Scientist: How does a small helical protein cover a patch where aromatic rings and aliphatic side chains lie among charged and polar groups? The greasy parts favor burial, while the polar parts need partners to replace their water. That is the problem a DUF1949 domain-containing protein from Acetobacteraceae poses for this 80-residue minibinder.

The target sequence, possibly a single domain of the protein: GGLVRAYGGTAAECLRTAPSRPLVPMCGLTFHCGFSEHALMRARLLAMDATIEAETFGADGVDLRITLPQAREEEARARITDITRGQAVIRVVEDPDPETH

The starting binder: SSEELERFIEIVKEALQSALRSLSEDGPPAGVRYEDGKFYIEVSESNEEIIERYVEAAQKELEEEIDPELKIEFEILVVD

Colleague: None of these binders has been made or tested, so all structures and binding effects are predictions. On the binder's first helix, Ile11 and Ala15 meet target Ala39, Ser18 hydrogen-bonds to target Arg42 and Glu55, and Ala19, Ser22 and Leu23 gather around target Phe57. On its second, Arg53, Tyr54 and Ala57 cover target Phe35.

Scientist: The first step puts arginine in place of Leu23 and isoleucine in place of Glu61 in the binder. What happens?

Colleague: The pair is predicted to destabilize the complex greatly, so the start remains the running best. Leu23 rests against target Phe57 and Glu61 grazes target Ser36, but the variant has no reliable placement. Losing a hydrophobic partner for the ring may be costly, though the swaps can't be judged separately.

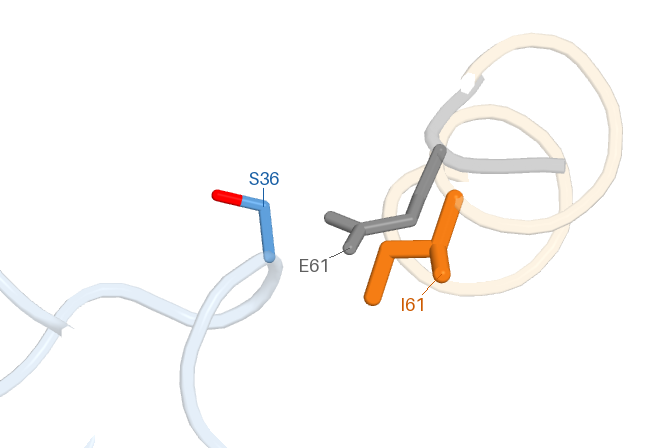
Isoleucine in place of Glu61 near target Ser36, with the old side chain gray, the new one orange and the target blue. Each close-up shows one of several predicted models, with close polar atoms joined by dashes; the text follows the consensus of the predictions, so the two can differ.

Scientist: And glycine in place of Ala57?

Colleague: That is predicted to stabilize the complex greatly, and becomes the running best. Without the methyl group, this position only brushes target Phe35 and Ser36. However, binder Lys60 and Glu61 now reach Ser36, Glu61 meets target Glu37, and binder Arg7 no longer sits close to the like charge of target Arg44. Perhaps the smaller residue lets the helix settle more comfortably.

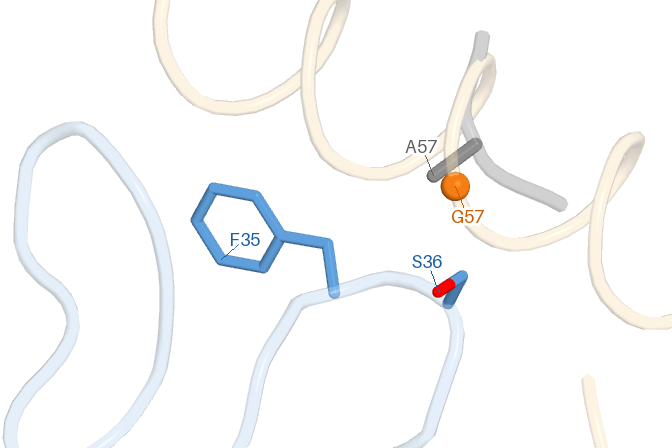
Glycine in place of Ala57, beside target Phe35 and Ser36.

Scientist: With Gly57 kept, what about tryptophan in place of Tyr54?

Colleague: It is predicted to destabilize the complex, so tyrosine stays. Both hydrogen-bond to target His38 and touch Phe35, but tryptophan loses the packing against His38 and Phe57. Binder Lys60 and Glu61 lose contacts too, suggesting that the larger ring disturbs the helix's seating.

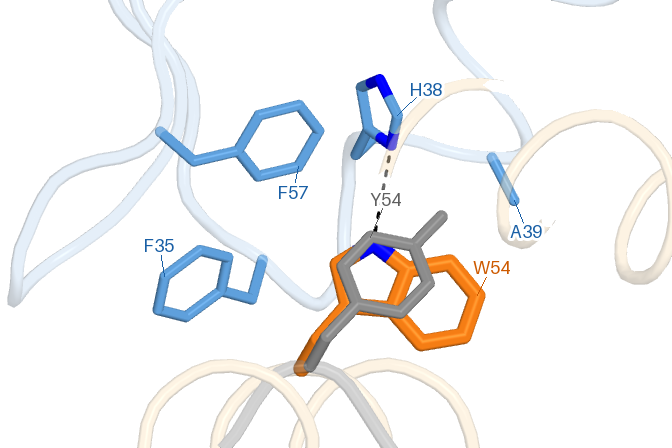
Tryptophan in place of Tyr54, with target Phe35, His38, Ala39 and Phe57.

Scientist: What does proline in place of Ala15 do?

Colleague: Severe destabilization is predicted, and the swap is dropped. Alanine lies against target Ala39, whereas the proline variant can't be positioned with confidence. Proline lacks the backbone NH that helical hydrogen bonding needs, so it may distort the first helix.

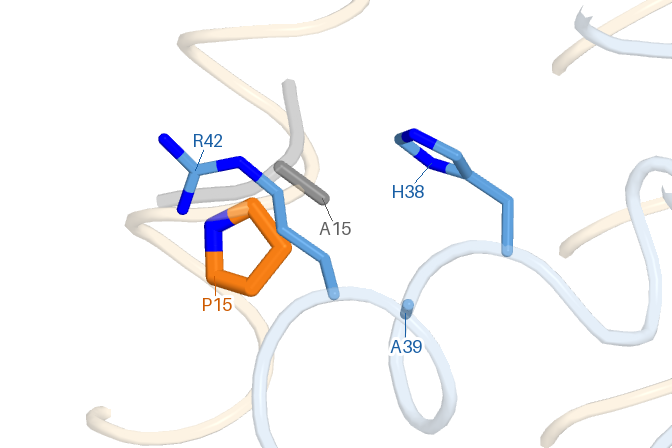
Proline in place of Ala15, overlaid on the earlier pose with target His38, Ala39 and Arg42.

Scientist: Suppose it's leucine in place of Ala15, with arginine in place of Lys60?

Colleague: This step is also predicted to destabilize the complex sharply, and neither swap is kept. The original residues touch target Ala39 and Ser36 respectively, and the variant's arrangement is uncertain. Leucine might crowd Ala39, but arginine could contribute too.

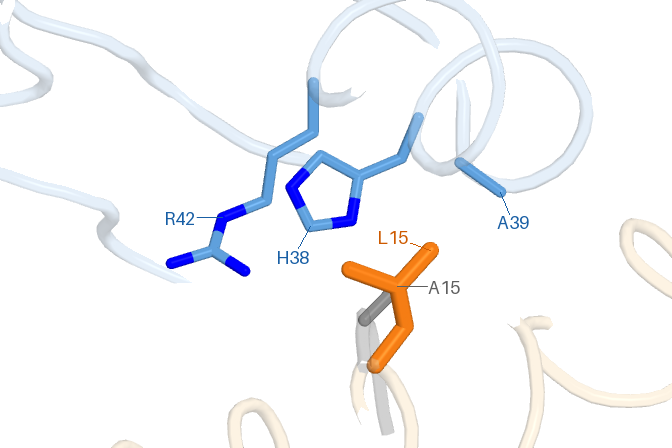
Leucine in place of Ala15, near target His38, Ala39 and Arg42.

Scientist: How about aspartate in place of Glu65, on the second helix?

Colleague: The prediction is a much less stable complex, so glutamate remains. Glu65 leans on target Leu40, and with aspartate no dependable binding mode emerges. Since the charge is the same, shorter reach or aspartate's weaker helix preference may be responsible.

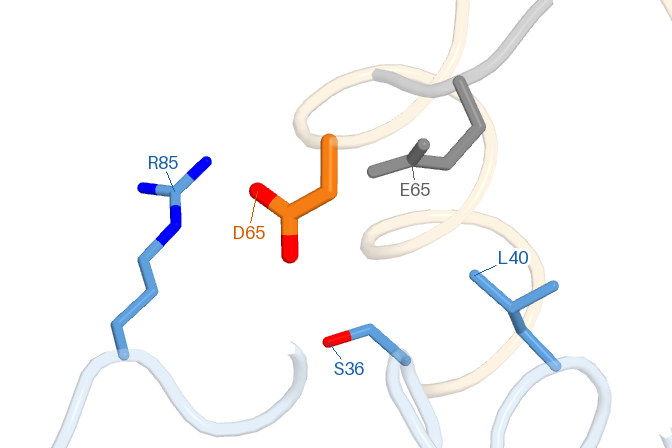
Aspartate in place of Glu65, overlaid on the earlier pose with target Ser36, Leu40 and Arg85.

Scientist: On that helix again, arginine in place of Glu56 and glutamine in place of Glu61?

Colleague: Together they are predicted to destabilize the complex, leaving the running best unchanged. Neither residue at 56 has a lasting target contact. Gln61 keeps the hydrogen bond to target Leu40's backbone and adds one to Ser36's, but loses packing against Glu37 and Ala39. Either that exchange or the charge reversal at 56 could matter.

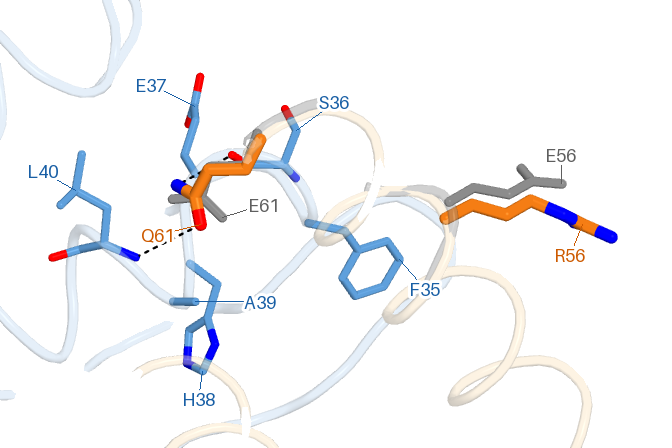
Glutamine in place of Glu61 and arginine in place of Glu56, with target Phe35 through Leu40.

Scientist: And methionine in place of Glu61, alone?

Colleague: Methionine is predicted to stabilize the complex and joins Gly57 in the running best. The contacts don't explain why. Glutamate lies against target Ser36, Glu37, Ala39 and Leu40 and bonds to Leu40's backbone, while methionine merely skims Ser36 and Ala39. Binder Glu65 also leaves Leu40. Possibly it helps to avoid partly burying a charge near acidic Glu37.

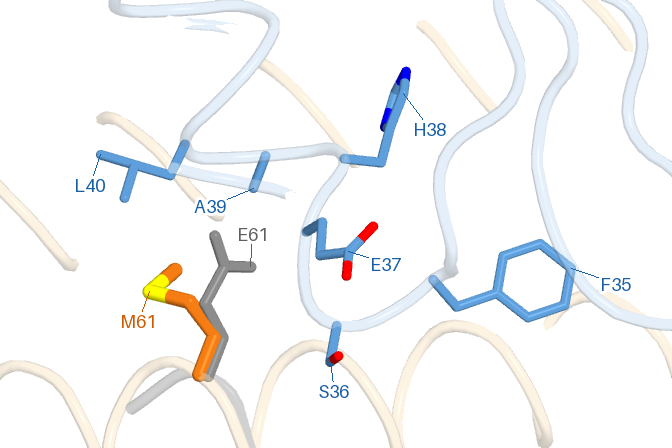
Methionine in place of Glu61, alongside target Phe35 through Leu40.

Scientist: Back on the first helix, what comes of tyrosine in place of Ser22?

Colleague: It is predicted to destabilize the complex heavily, and is discarded. Either residue touches target Phe57, but with tyrosine, binder Arg53 loses its hydrogen bond to target Ala59's backbone. The added bulk may shift the binder.

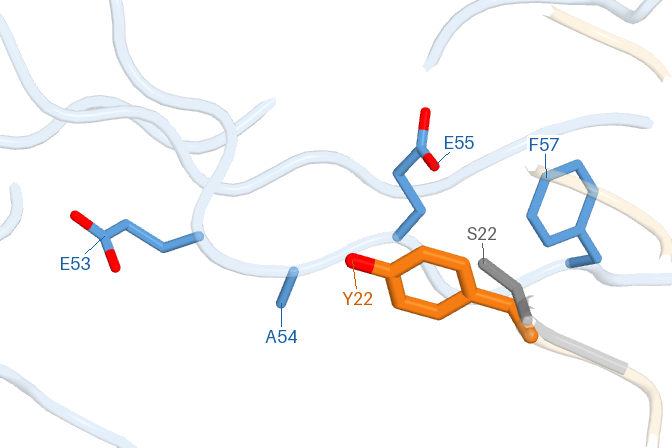
Tyrosine in place of Ser22, with target Glu53, Ala54, Glu55 and Phe57.

Scientist: What about valine in place of Ile11?

Colleague: A large destabilization is predicted, so isoleucine stays. Valine still meets target Ala39 and Ala43, and binder Met61 even gains contact with Ala39 and Leu40. That leaves the loss unexplained, although isoleucine's extra carbon may fill the space over the alanines better.

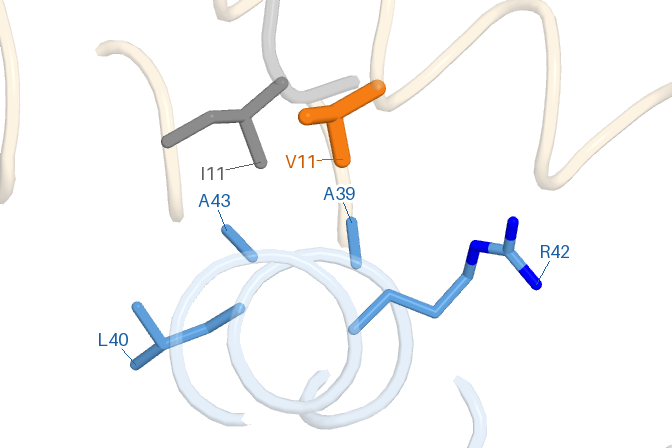
Valine in place of Ile11, facing target Ala39, Leu40, Arg42 and Ala43.

Scientist: Then aspartate in place of Glu14, with glutamine in place of Ser18?

Colleague: Those swaps are predicted to destabilize the complex greatly, and both are dropped. Asp14 forms a salt bridge with target Arg42, which Glu14 hardly reaches. But Gln18 gives up serine's packing against Arg42 and hydrogen bond to target Glu55, only grazing Glu55 and Phe57. The new bridge apparently can't compensate.

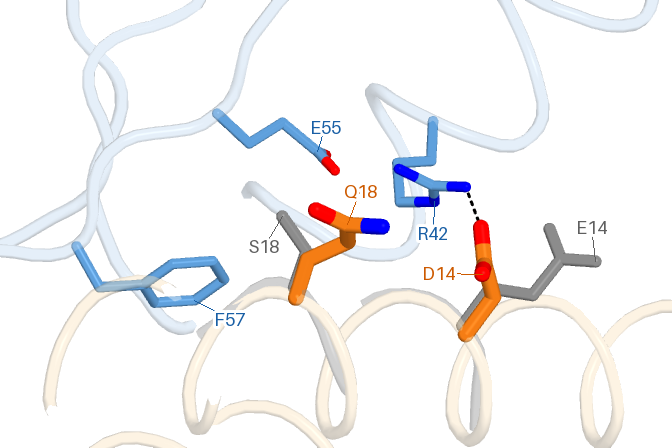
Glutamine in place of Ser18 and aspartate in place of Glu14, with the old binder overlaid on the new pose near target Arg42, Glu55 and Phe57.

Scientist: What does asparagine in place of Ser18 do by itself?

Colleague: It too is predicted to destabilize the complex strongly, so serine remains. The bond to target Glu55 survives, but packing against Arg42 goes, and binder Ala15 parts from target Ala39. Binder Glu14 gains a salt bridge to Arg42 and Met61 reaches target Leu40, without rescuing it. Position 18 seems to have little spare room.

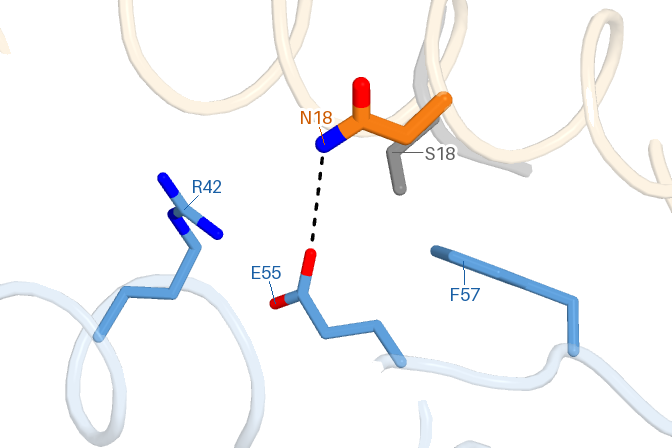
Asparagine in place of Ser18, with the old binder overlaid on the new pose beside target Arg42, Glu55 and Phe57.

Scientist: On the second helix, histidine in place of Lys60?

Colleague: Predicted stability falls steeply, and lysine is retained. Lysine lies along target Ser36, which histidine scarcely contacts. A long, flexible chain may reach where a short, rigid ring can't.

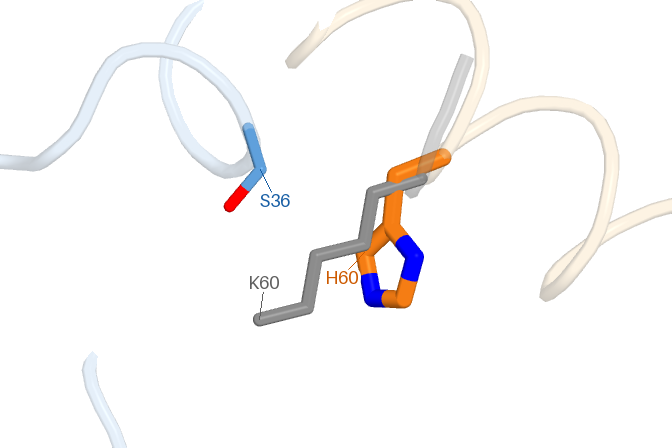
Histidine in place of Lys60, near target Ser36.

Scientist: And lysine in place of Ser22?

Colleague: That swap is predicted to destabilize the complex severely and isn't kept. Contact with target Phe57 persists, and binder Ile50 and Arg53 newly meet target Phe35 and Ser36 respectively. Yet Ile11 loses target Ala39, Ser18 loses its packing against target Arg42, and Arg53 loses its bond to target Ala59. Binder Lys60 also approaches the like charge of target Arg85. As with tyrosine, bulk here seems to displace the binder.

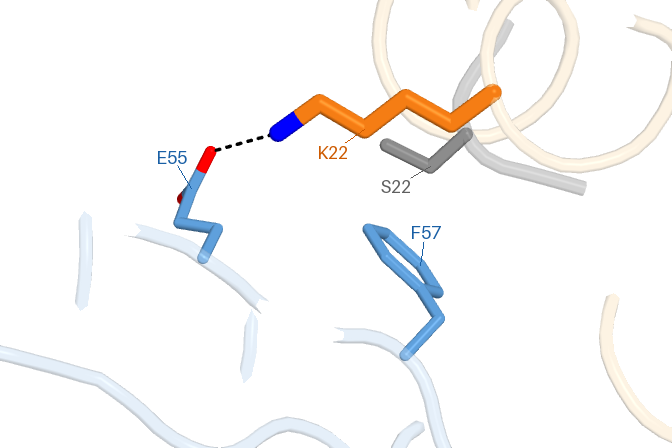
Lysine in place of Ser22, with the old binder overlaid on the new pose by target Glu55 and Phe57.

Scientist: What about alanine in place of Ser22, with glutamine in place of Ser24?

Colleague: This pair is predicted to stabilize the complex, and both enter the running best. Alanine touches target Phe57 as serine does, and loop position 24 has no persistent target contact either way. A small nonpolar group plausibly suits the ring, but the gain can't be assigned to either swap.

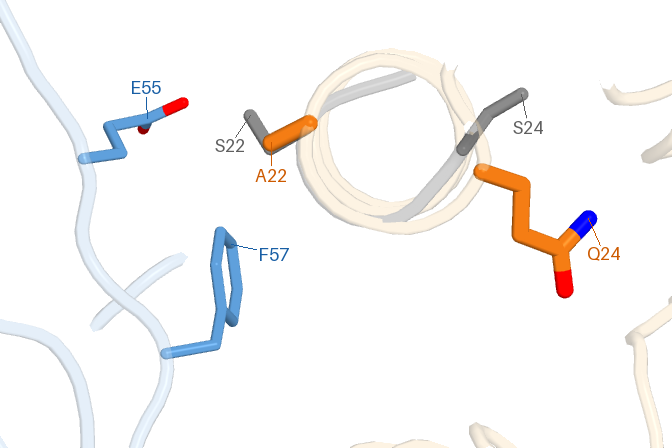
Alanine in place of Ser22 and glutamine in place of Ser24, with target Glu55 and Phe57.

Scientist: And alanine in place of Ser18, with leucine in place of Ala19?

Colleague: They are predicted to destabilize the complex greatly, so neither is carried forward. Ser18 engages target Arg42 and Glu55, and Ala19 sits against Phe57, but the variant finds no trustworthy position. The missing hydroxyl, crowding by leucine, or both could be the cause.

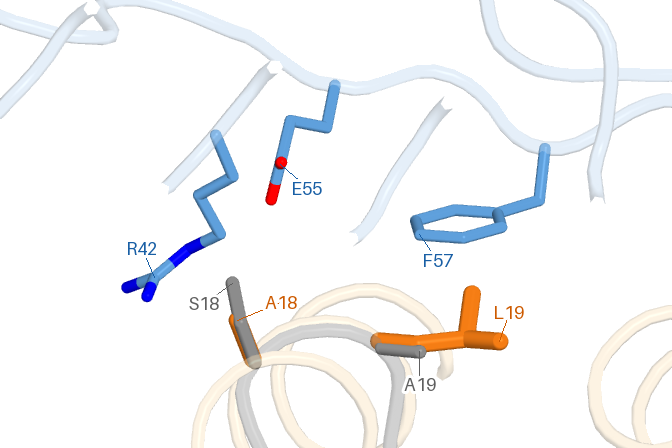
Alanine in place of Ser18 and leucine in place of Ala19, overlaid on the earlier pose with target Arg42, Glu55 and Phe57.

Scientist: Which design is best overall?

Colleague: The one carrying Ala22, Gln24, Gly57 and Met61. Its complex is predicted to be far more stable than the starting one, and its confidently modelled interface includes a salt bridge from binder Glu64 to target Arg85.

Its sequence: SSEELERFIEIVKEALQSALRALQEDGPPAGVRYEDGKFYIEVSESNEEIIERYVEGAQKMLEEEIDPELKIEFEILVVD

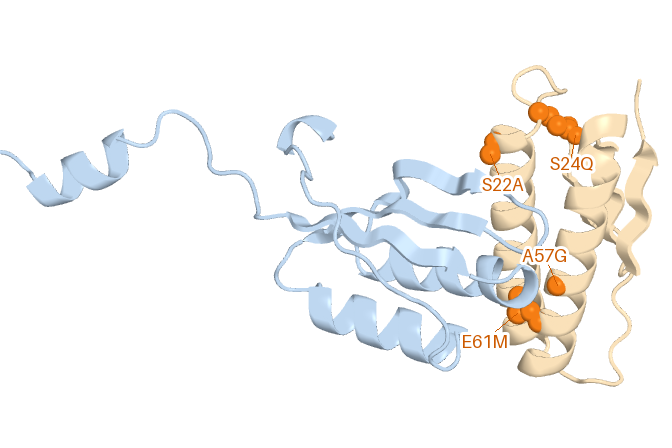
The whole final complex, with the target pale blue, the binder pale orange and side chains that differ from the start as orange spheres.

Scientist: So what does this target want from a binder?

Colleague: On the first helix, the predictions favor Ile11 over target Ala39 and Ala43, followed by small residues: Ala15 against Ala39, Ser18 bonding to Glu55, and Ala19 and Ala22 joining Leu23 around Phe57.

On the second, they favor Arg53 and Tyr54 covering target Phe35 while hydrogen-bonding to Ala59's backbone and His38 respectively. They also favor glycine at 57, a long lysine at 60 and methionine over glutamate at 61.

They disfavor larger side chains at 18, 22 and 54, shorter ones at 11, 60 and 65, and proline at 15. An added salt bridge or hydrogen bond doesn't guarantee a predicted gain when existing packing is lost.